A Minibinder on the Strand, Loop and Helix of a Vibrio Acyl-CoA Synthetase

The surface covered by this binder has three parts: a strand, a proline-containing loop and a helix that carries polar and charged side chains. The strand offers backbone groups that can pair with another strand, along with a few nonpolar side chains. The loop is partly greasy and partly basic, and the helices around it add a lysine, a glutamine and an arginine. The target is an acyl-CoA synthetase from Vibrio, a member of a family of enzymes that join fatty acids to coenzyme A, and the chain used here may be only one domain of it.

Target sequence: MRALTVLSAALLMSSAAFAGEMESIHTNQNAIFMSDAVATQAEAETLGAAYIEKLSATRDIDLAQSLPTPHRKIDRRSMSLDSTEMNVISEEADDGTMEYFAQVEIGYSYSYRDEK

The binder is a minibinder of 74 residues, and its starting design was the first reference.

Starting binder sequence: QPPFLLENGRPVIAPEMLGDPPEDEDEWELFDEFRDEFEERFGRPLSFVEFFRRARREWREARARRRREREERQ

This is the structural model for those sequences.
């Protein structure tokens, strides 16, 4: 019984070298989430905190469901949530009552492939 | 007012806002095409509420149509 399978190991080494040659473009994005209108500042803070908690609990690969990705051919596994900052915005509604909104500024990033 | 997302003061679309998320790569390609075309066509809306209501309706119809087409090919 003769085993001549020793040559197969050399081919696996070229796979590792190839993995470093594909270039992706890394982009940093900023988006703003605006909540529902609510009657009080405290309610707006609750909505904003809940939104931030939801994003923070979202796995990186699932962030593309919640955040805009205006490029094609994105690597959804590369998405990363980098920062969140909440403010409460108040506005007077048409009927004279005050309305409040959570405004969450979101910094995030991902890579995509440029066909050019 | 329903919640919305902005980028540089313009409304932008993520799948969660539309309520019918893409479930496979074919639907992701459809979503990316839909988003680009819709935002280009309606990127300066008179009302953000109407913008997202239209996006939700049109996306649901486009996805439903694509799913029917795939079923008919089986």
């Amino acid at each position: 019984m003769r085993a001549l399978t020793v040559l197969s190991a050399a081919l696996l080494m070229s796979s590792a070298a190839f993995a470093g040659e594909m270039e992706s473009i890394h982009t940093n994005q900023n988006a703003i989430f605006m909540s529902d209108a609510v009657a009080t500042q405290a309610e707006a803070e609750t909505l904003g905190a809940a939104y931030i908690e939801k994003l923070s609990a979202t796995r990186d690969i699932d962030l593309a469901q919640s955040l805009p990705t205006p490029h094609r051919k994105i690597d959804r596994r590369s998405m990363s949530l980098d920062s969140t900052e909440m403010n409460v915005i108040s506005e007077e509604a048409d009927d004279g009552t005050m309305e409040y909104f959570a405004q969450v500024e979101i910094g995030y990033s991902y890579s995509y492939r440029d066909e050019k | 007012q329903p919640p919305f997302l902005l980028e540089n003061g313009r409304p932008v679309i993520a799948p969660e806002m539309l309520g019918d998320p893409p479930e496979d790569e074919d639907e992701w390609e459809l979503f990316d095409e839909f988003r680009d075309e819709f935002e280009e066509r309606f990127g300066r809306p008179l009302s953000f509420v109407e913008f997202f209501r239209r996006a939700r309706r049109e996306w649901r119809e486009a996805r439903a149509r694509r799913r029917r087409e795939r079923e008919e090919r089986q």

The structures and the changes in binding described here were all predicted by computation, not measured, and whether any of these designs really binds is unknown.

In the starting model, the binder's first segment ran along the target strand that includes I32, F33 and M34. Binder F4 and L6 formed backbone-to-backbone hydrogen bonds with M34 and I32, while P3 and L5 packed against F33. The loop that followed placed V12 and A14 against target P68, and E16 formed a salt bridge with K54. Helix 1 then crossed the basic part of the site, with W28 on A64, Q65 and R76, D32 and D36 paired with arginines, and R35 near T69 and P70. Each variant below was compared with the reference of its moment, and a replacement was carried forward only when the variant became the new reference.

The first variant was P3L, in the loop just before the binder's strand. The calculation strongly disfavored it, and the reference stayed as it was. P3 had packed on target F33 and S35, but no reliable placement was predicted for the leucine variant, so its new contacts cannot be read. Leucine is also nonpolar, and the old contacts alone do not explain so large a loss.

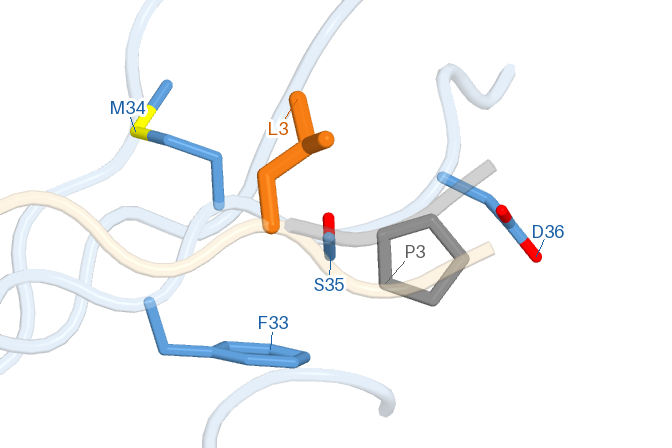
Close-up of P3L, with the variant laid onto the earlier design's pose, the old side chain in gray, the new one in orange and target residues F33, M34, S35 and D36 in blue. Each close-up shows one of several predicted models, with close polar atoms joined by dashes; a bond that most other predictions lack is treated as absent in the text.

Next came E7D, in the loop just after the binder's strand. Predicted binding was again greatly reduced, and E7 was kept. In the reference, E7 had only grazed target Q29 and N30. Aspartate keeps the negative charge on a shorter side chain, which looks like a mild exchange, yet the model gave no dependable pose. With so little contact to lose, the interface offers no clear reason for the result.

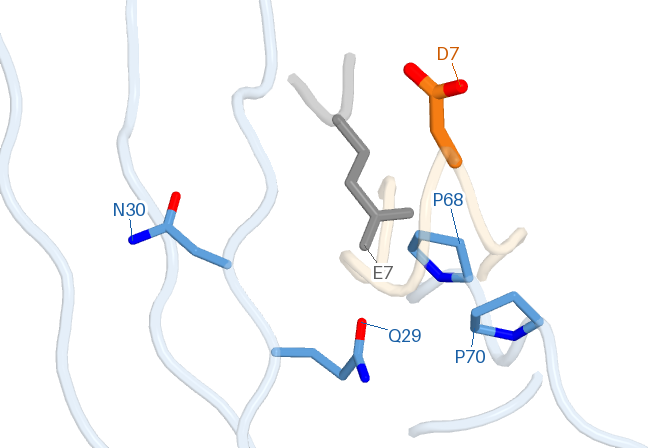
Close-up of E7D, with the variant laid onto the earlier design's pose and target residues Q29, N30, P68 and P70 shown.

E16F replaced an acid in the loop leading toward helix 1. It was strongly disfavored by the calculation, so E16 remained. That glutamate had been among the busiest residues of the interface: it formed a salt bridge with target K54, a hydrogen bond to S66 with packing on the same residue, and a backbone-to-backbone hydrogen bond with Q65. The phenylalanine variant had no trustworthy pose. A likely reason for the loss is that phenylalanine has no charge with which to answer K54.

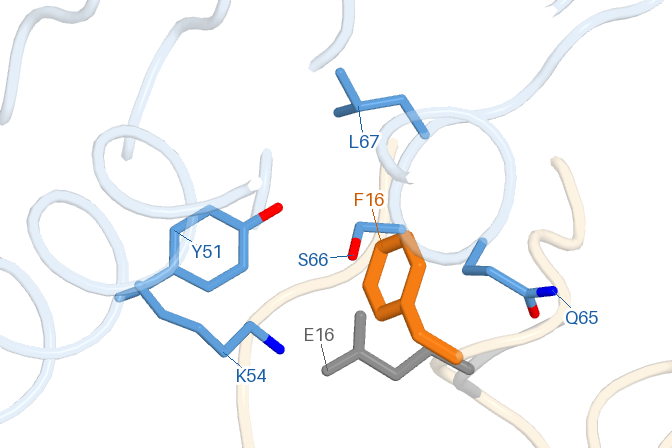
Close-up of E16F, with the variant laid onto the earlier design's pose and target residues Y51, K54, Q65, S66 and L67 shown.

Four replacements were then made together, P3L/L5I/L6E/D32S, three of them in or beside the strand and one on helix 1. Predicted binding fell sharply, and none of the four was carried forward. In the reference, P3 and L5 packed on target F33, L6 paired its backbone with I32, and D32 packed on R72 and formed a salt bridge with R76. No placement of the variant was reliable enough to show which of these survived. P3L had already been enough for a large loss by itself, so this result does not reveal what the other three contributed.

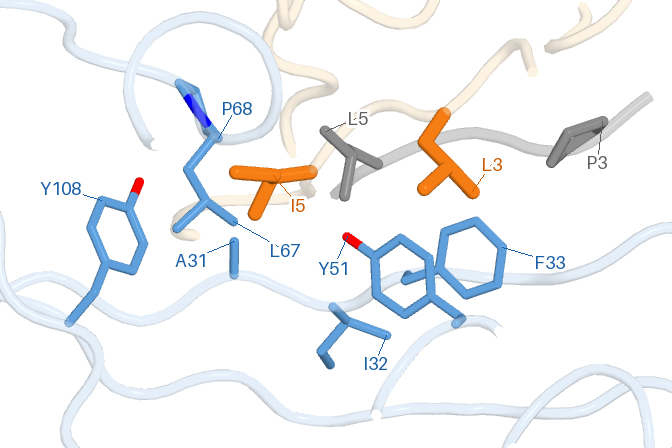
Close-up of L5I and P3L, with the variant laid onto the earlier design's pose and target residues A31, I32, F33, Y51, L67, P68 and Y108 shown.

With E7L, the loop position after the strand was visited again, this time with a nonpolar side chain. Predicted binding was improved, and E7L became part of the reference. Where E7 had only skimmed Q29 and N30, L7 packed on target A31 and P70. The exchange had a small cost, since binder A14 no longer packed on P68. The gain probably reflects a better match in polarity, with a nonpolar side chain now resting against nonpolar neighbors.

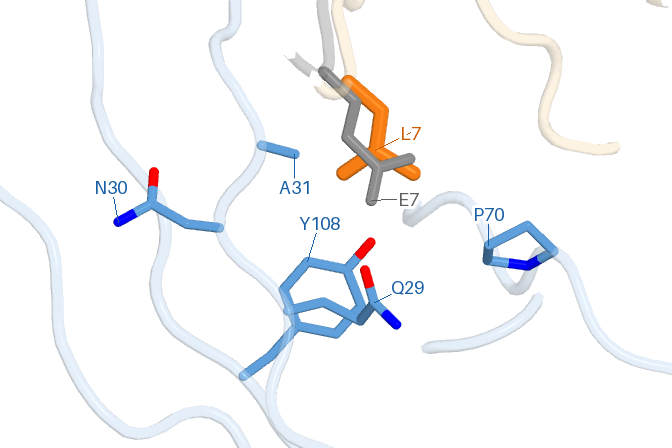
Close-up of E7L, with target residues Q29, N30, A31, P70 and Y108 shown.

W28E exchanged the large aromatic residue of helix 1 for an acid. The variant was strongly disfavored, and W28 was retained. The tryptophan had packed on target A64, Q65 and R76. The new glutamate did form a salt bridge with R76, but binder E25 lost the one it had held with that same arginine. In effect one charge pair took the place of another while the packing on A64 and Q65 disappeared, and that lost packing may account for the result.

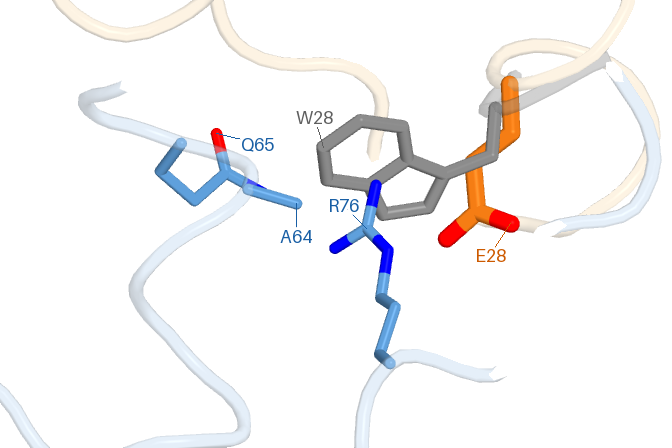
Close-up of W28E, with target residues A64, Q65 and R76 shown.

The variant F4Y/L5I/A14V/D32E combined two replacements in the strand, one in the following loop and one on helix 1. The calculation favored it, and all four replacements entered the reference. Y4 kept everything F4 had done, both the backbone pairing with target M34 and the packing on it. I5 held on to F33 and added P68, and V14 packed on P68 as well as on S66 and L67. On the helix, D32 had packed on R72; E32 did the same and also made a hydrogen bond to the backbone of K73. The added contacts fit the improvement, but because the four changes came together, no single one can be given the credit.

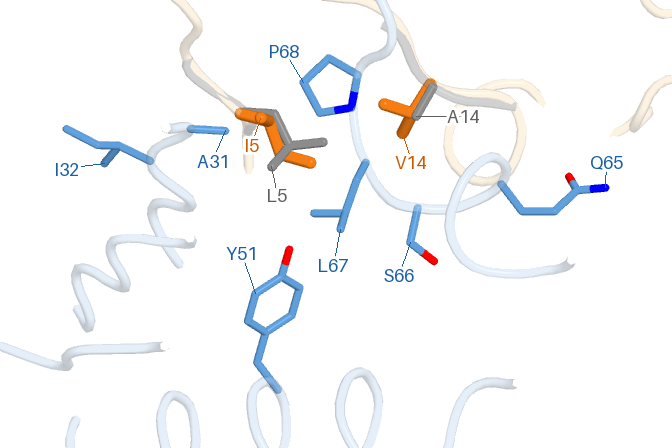
Close-up of L5I and A14V, with target residues A31, I32, Y51, Q65, S66, L67 and P68 shown.

E16D tested the loop acid with a shorter version of itself. Predicted binding was unchanged, and the reference kept E16. D16 preserved the salt bridge with target K54, the hydrogen bond to S66 and the backbone pairing with Q65, and it packed on both Q65 and S66. Since the charge was conserved, an equal result is what one might expect; the phenylalanine tried here earlier had no charge to offer.

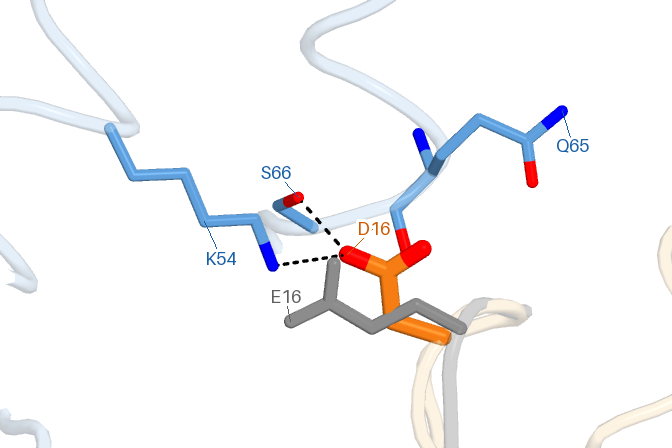
Close-up of E16D, with target residues K54, Q65 and S66 shown.

Another group of four followed, L6D/L7Y/V14G/E32P, touching the strand, both loop positions that faced P68, and helix 1. It was strongly disfavored, and nothing was carried forward. In the reference, L6 paired its backbone with target I32, L7 packed on A31, P68 and P70, V14 packed on S66, L67 and P68, and E32 reached R72 and the backbone of K73. The model could not place the variant with confidence, so the loss cannot be assigned to any one of the four from this result.

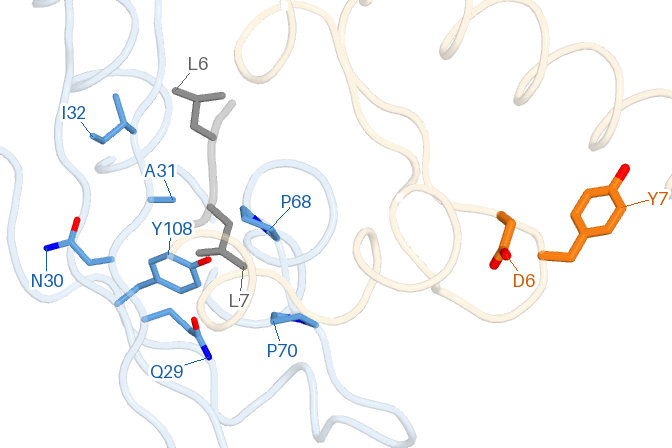
Close-up of L7Y and L6D, with the variant laid onto the earlier design's pose and target residues Q29, N30, A31, I32, P68, P70 and Y108 shown.

L7Y was then tried by itself. Predicted binding stayed level, and L7 was kept. The tyrosine gave up the packing on target A31 but held P68 and P70, and it gained both packing on Q29 and a hydrogen bond to it. Tyrosine is aromatic and also carries a polar hydroxyl, so it could plausibly serve both the prolines and the glutamine. The sharp loss of the preceding group is therefore hard to blame on L7Y alone.

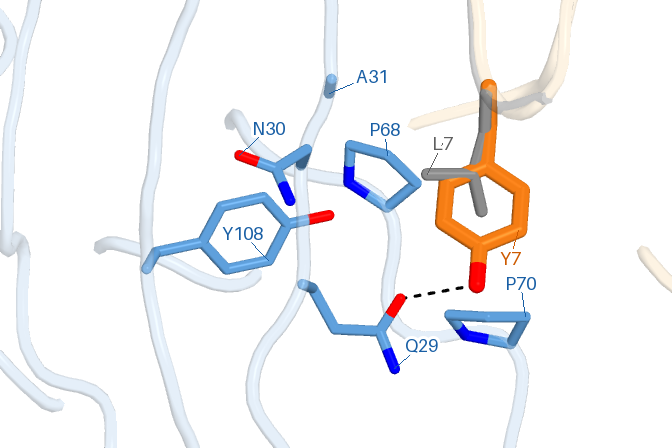
Close-up of L7Y, with target residues Q29, N30, A31, P68, P70 and Y108 shown.

W28F returned to the aromatic position on helix 1 with a smaller ring. The calculation saw no real difference, and W28 stayed in the reference. F28 still packed on target A64 and R76 but not on Q65, while the backbone of binder P22 gained a hydrogen bond to Q65. Both side chains are aromatic and largely nonpolar, which may be why phenylalanine was tolerated where glutamate was not.

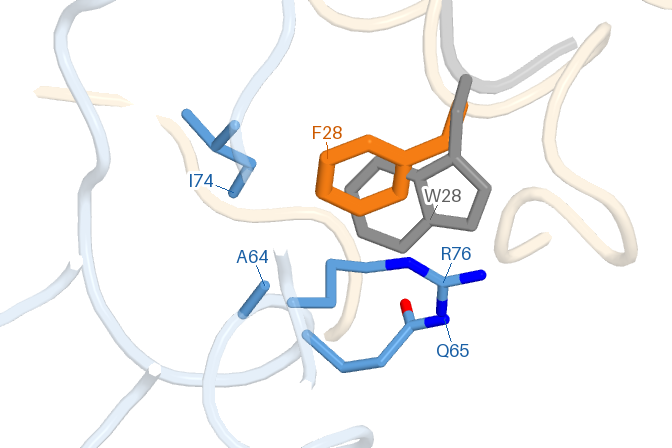
Close-up of W28F, with target residues A64, Q65, I74 and R76 shown.

L6E/L7Y/V14G/R35Q changed the strand, the two loop positions and the arginine of helix 1 at once. Predicted binding was greatly reduced, and the reference was unaltered. R35 had made hydrogen bonds to the backbone of target T69 and H71, despite sitting close to the like charge of R72; L6, L7 and V14 had the roles already described. Once more no dependable pose emerged. L7Y had been neutral alone, so suspicion falls on the other three or on the combination, without separating them.

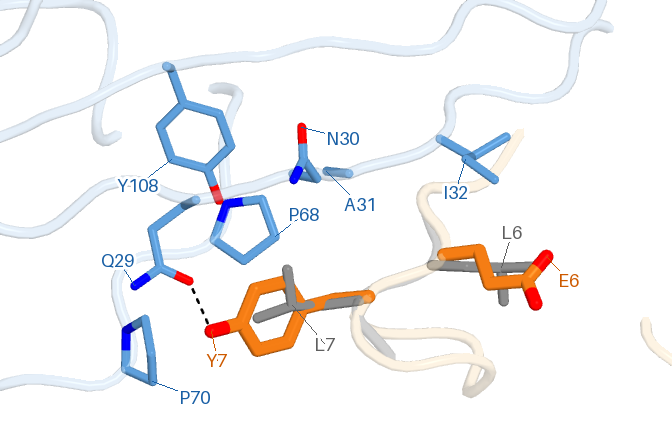
Close-up of L7Y and L6E, with target residues Q29, N30, A31, I32, P68, P70 and Y108 shown.

R35L examined that arginine in isolation. It was disfavored by the calculation, a plain loss rather than a drastic one, and R35 was retained. L35 made no lasting contact with the target, so the hydrogen bonds to the backbone of T69 and H71 were gone. Leucine's side chain cannot form hydrogen bonds, which probably explains the drop. Removing a positive charge from beside R72 did not make up for it.

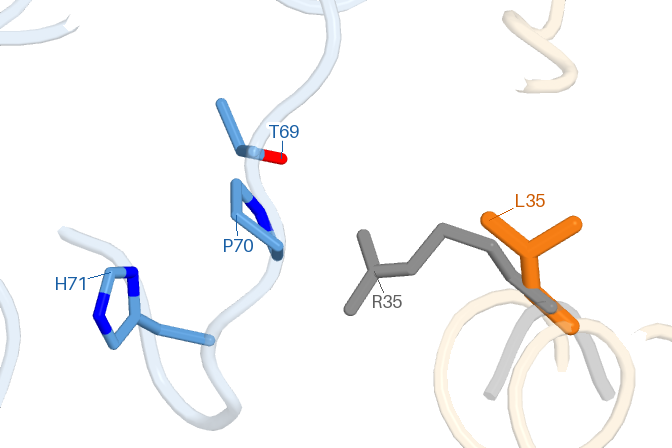
Close-up of R35L, with target residues T69, P70 and H71 shown.

At the very start of the chain, Q1V swapped a polar side chain for a nonpolar one. Predicted binding did not move, and Q1 was kept. Both residues merely brushed target D36 and A37, so there was little at this position for a replacement to gain or lose.

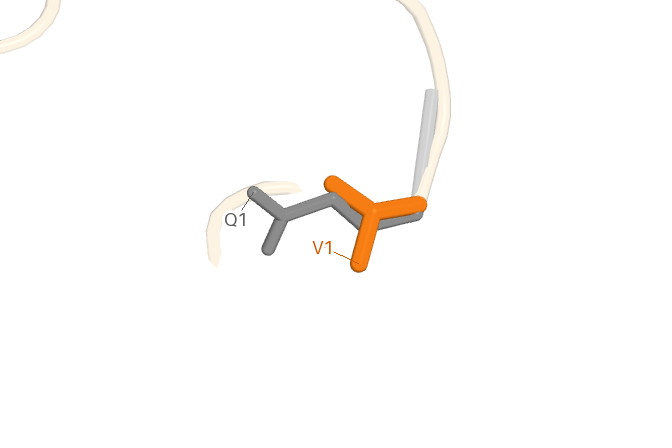
Close-up of Q1V, with no target residue near enough to be drawn.

E32P placed a proline within helix 1. Predicted binding dropped steeply, and E32 remained. The binder shifted on the target, and P32 kept no steady contact where E32 had packed on R72 and bonded to the backbone of K73. The damage spread to neighboring residues: R35 lost its hydrogen bond to the backbone of H71 and its closeness to R72, and D36 lost its salt bridge with R72. Proline fits poorly inside a helix, which is a likely cause. This replacement alone was enough for a large loss, so it could also have accounted for the earlier group that contained it.

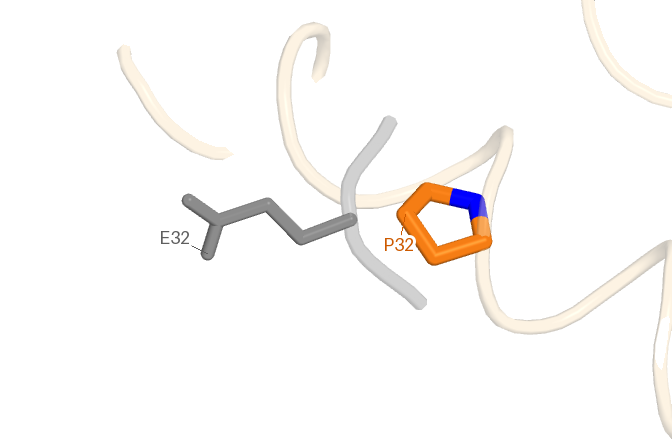
Close-up of E32P, with the old binder laid onto the new pose and no target residue near enough to be drawn.

L6W put a bulky aromatic in the middle of the binder's strand. The calculation strongly disfavored it, and L6 was kept. The predicted pose was a different one, in which W6 packed on target P70 and the backbone pairing with I32 was absent. The much greater size of tryptophan may be what this position could not accept.

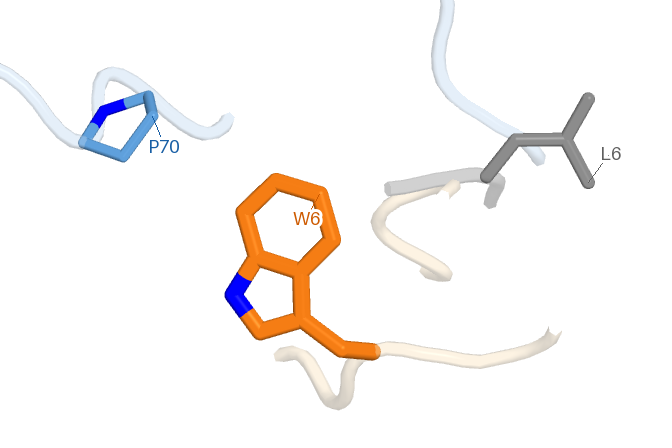
Close-up of L6W, with the old binder laid onto the new pose and target residue P70 shown.

V14E brought a charged side chain to the loop position facing P68. Predicted binding was greatly reduced, and V14 stayed. E14 still packed on target S66 and L67 but lost P68. A negative charge is a poor partner for nonpolar L67 and P68, which probably contributed, although one missing contact seems a small change beside so large a loss.

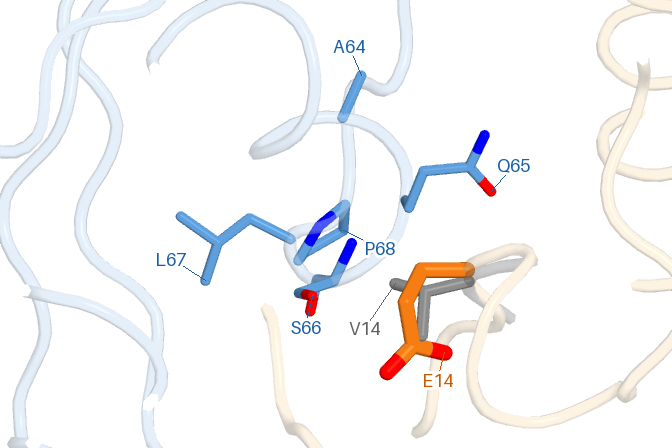
Close-up of V14E, with target residues A64, Q65, S66, L67 and P68 shown.

F48L lay on helix 2, away from the interface. Predicted binding was improved, and the replacement was carried forward. Neither F48 nor L48 had any steady contact with the target, so the contacts do not explain the gain. An effect within the binder itself is possible, but nothing seen here establishes it.

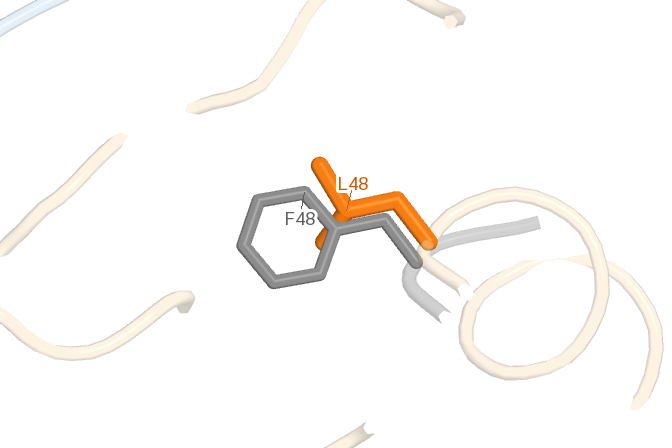
Close-up of F48L, with no target residue near enough to be drawn.

That variant was the best design overall, and its predicted binding was far better than that of the starting design. It carried six replacements: F4Y, L5I, E7L, A14V, D32E and F48L.

Final binder sequence: QPPYILLNGRPVIVPEMLGDPPEDEDEWELFEEFRDEFEERFGRPLSLVEFFRRARREWREARARRRREREERQ

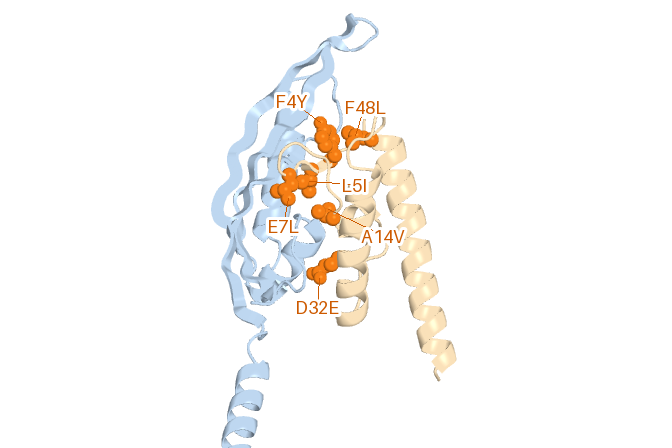
The whole final complex, with the target in pale blue, the binder in pale orange and the side chains that differ from the start as orange spheres.

What the predictions favor for this target is a binder strand that pairs with I32 and M34, nonpolar side chains around P68 and P70, and a helix that meets the basic residues with acids while keeping one aromatic and one arginine. In the strand, L6 is best left alone: tryptophan was strongly disfavored there, and aspartate and glutamate appeared only in groups that failed. P3 also seems worth keeping, since leucine there brought a large loss for reasons the contacts do not show. Y4 and I5 belong to a favored group, so their separate value is unknown.

In the loops, position 7 suits leucine or tyrosine better than an acid. Position 14 calls for a small or medium nonpolar side chain; valine came in with the favored group, and glutamate should be avoided. Glycine there was never tested alone. Position 16 needs an acid for K54, and glutamate and aspartate served equally well, while phenylalanine did not.

On helix 1, position 28 wants an aromatic, either tryptophan or phenylalanine, and not glutamate. Position 32 favors an acid near R72 and K73, with glutamate supported only as part of its group, and proline is to be avoided. R35 earns its place through hydrogen bonds to the backbone of T69 and H71, which leucine cannot make. D36, paired with R72, was never varied, so its importance is inferred from its contact alone. Finally, F48L is a reminder that a replacement far from the target can shift the prediction, even when the interface gives no reason why.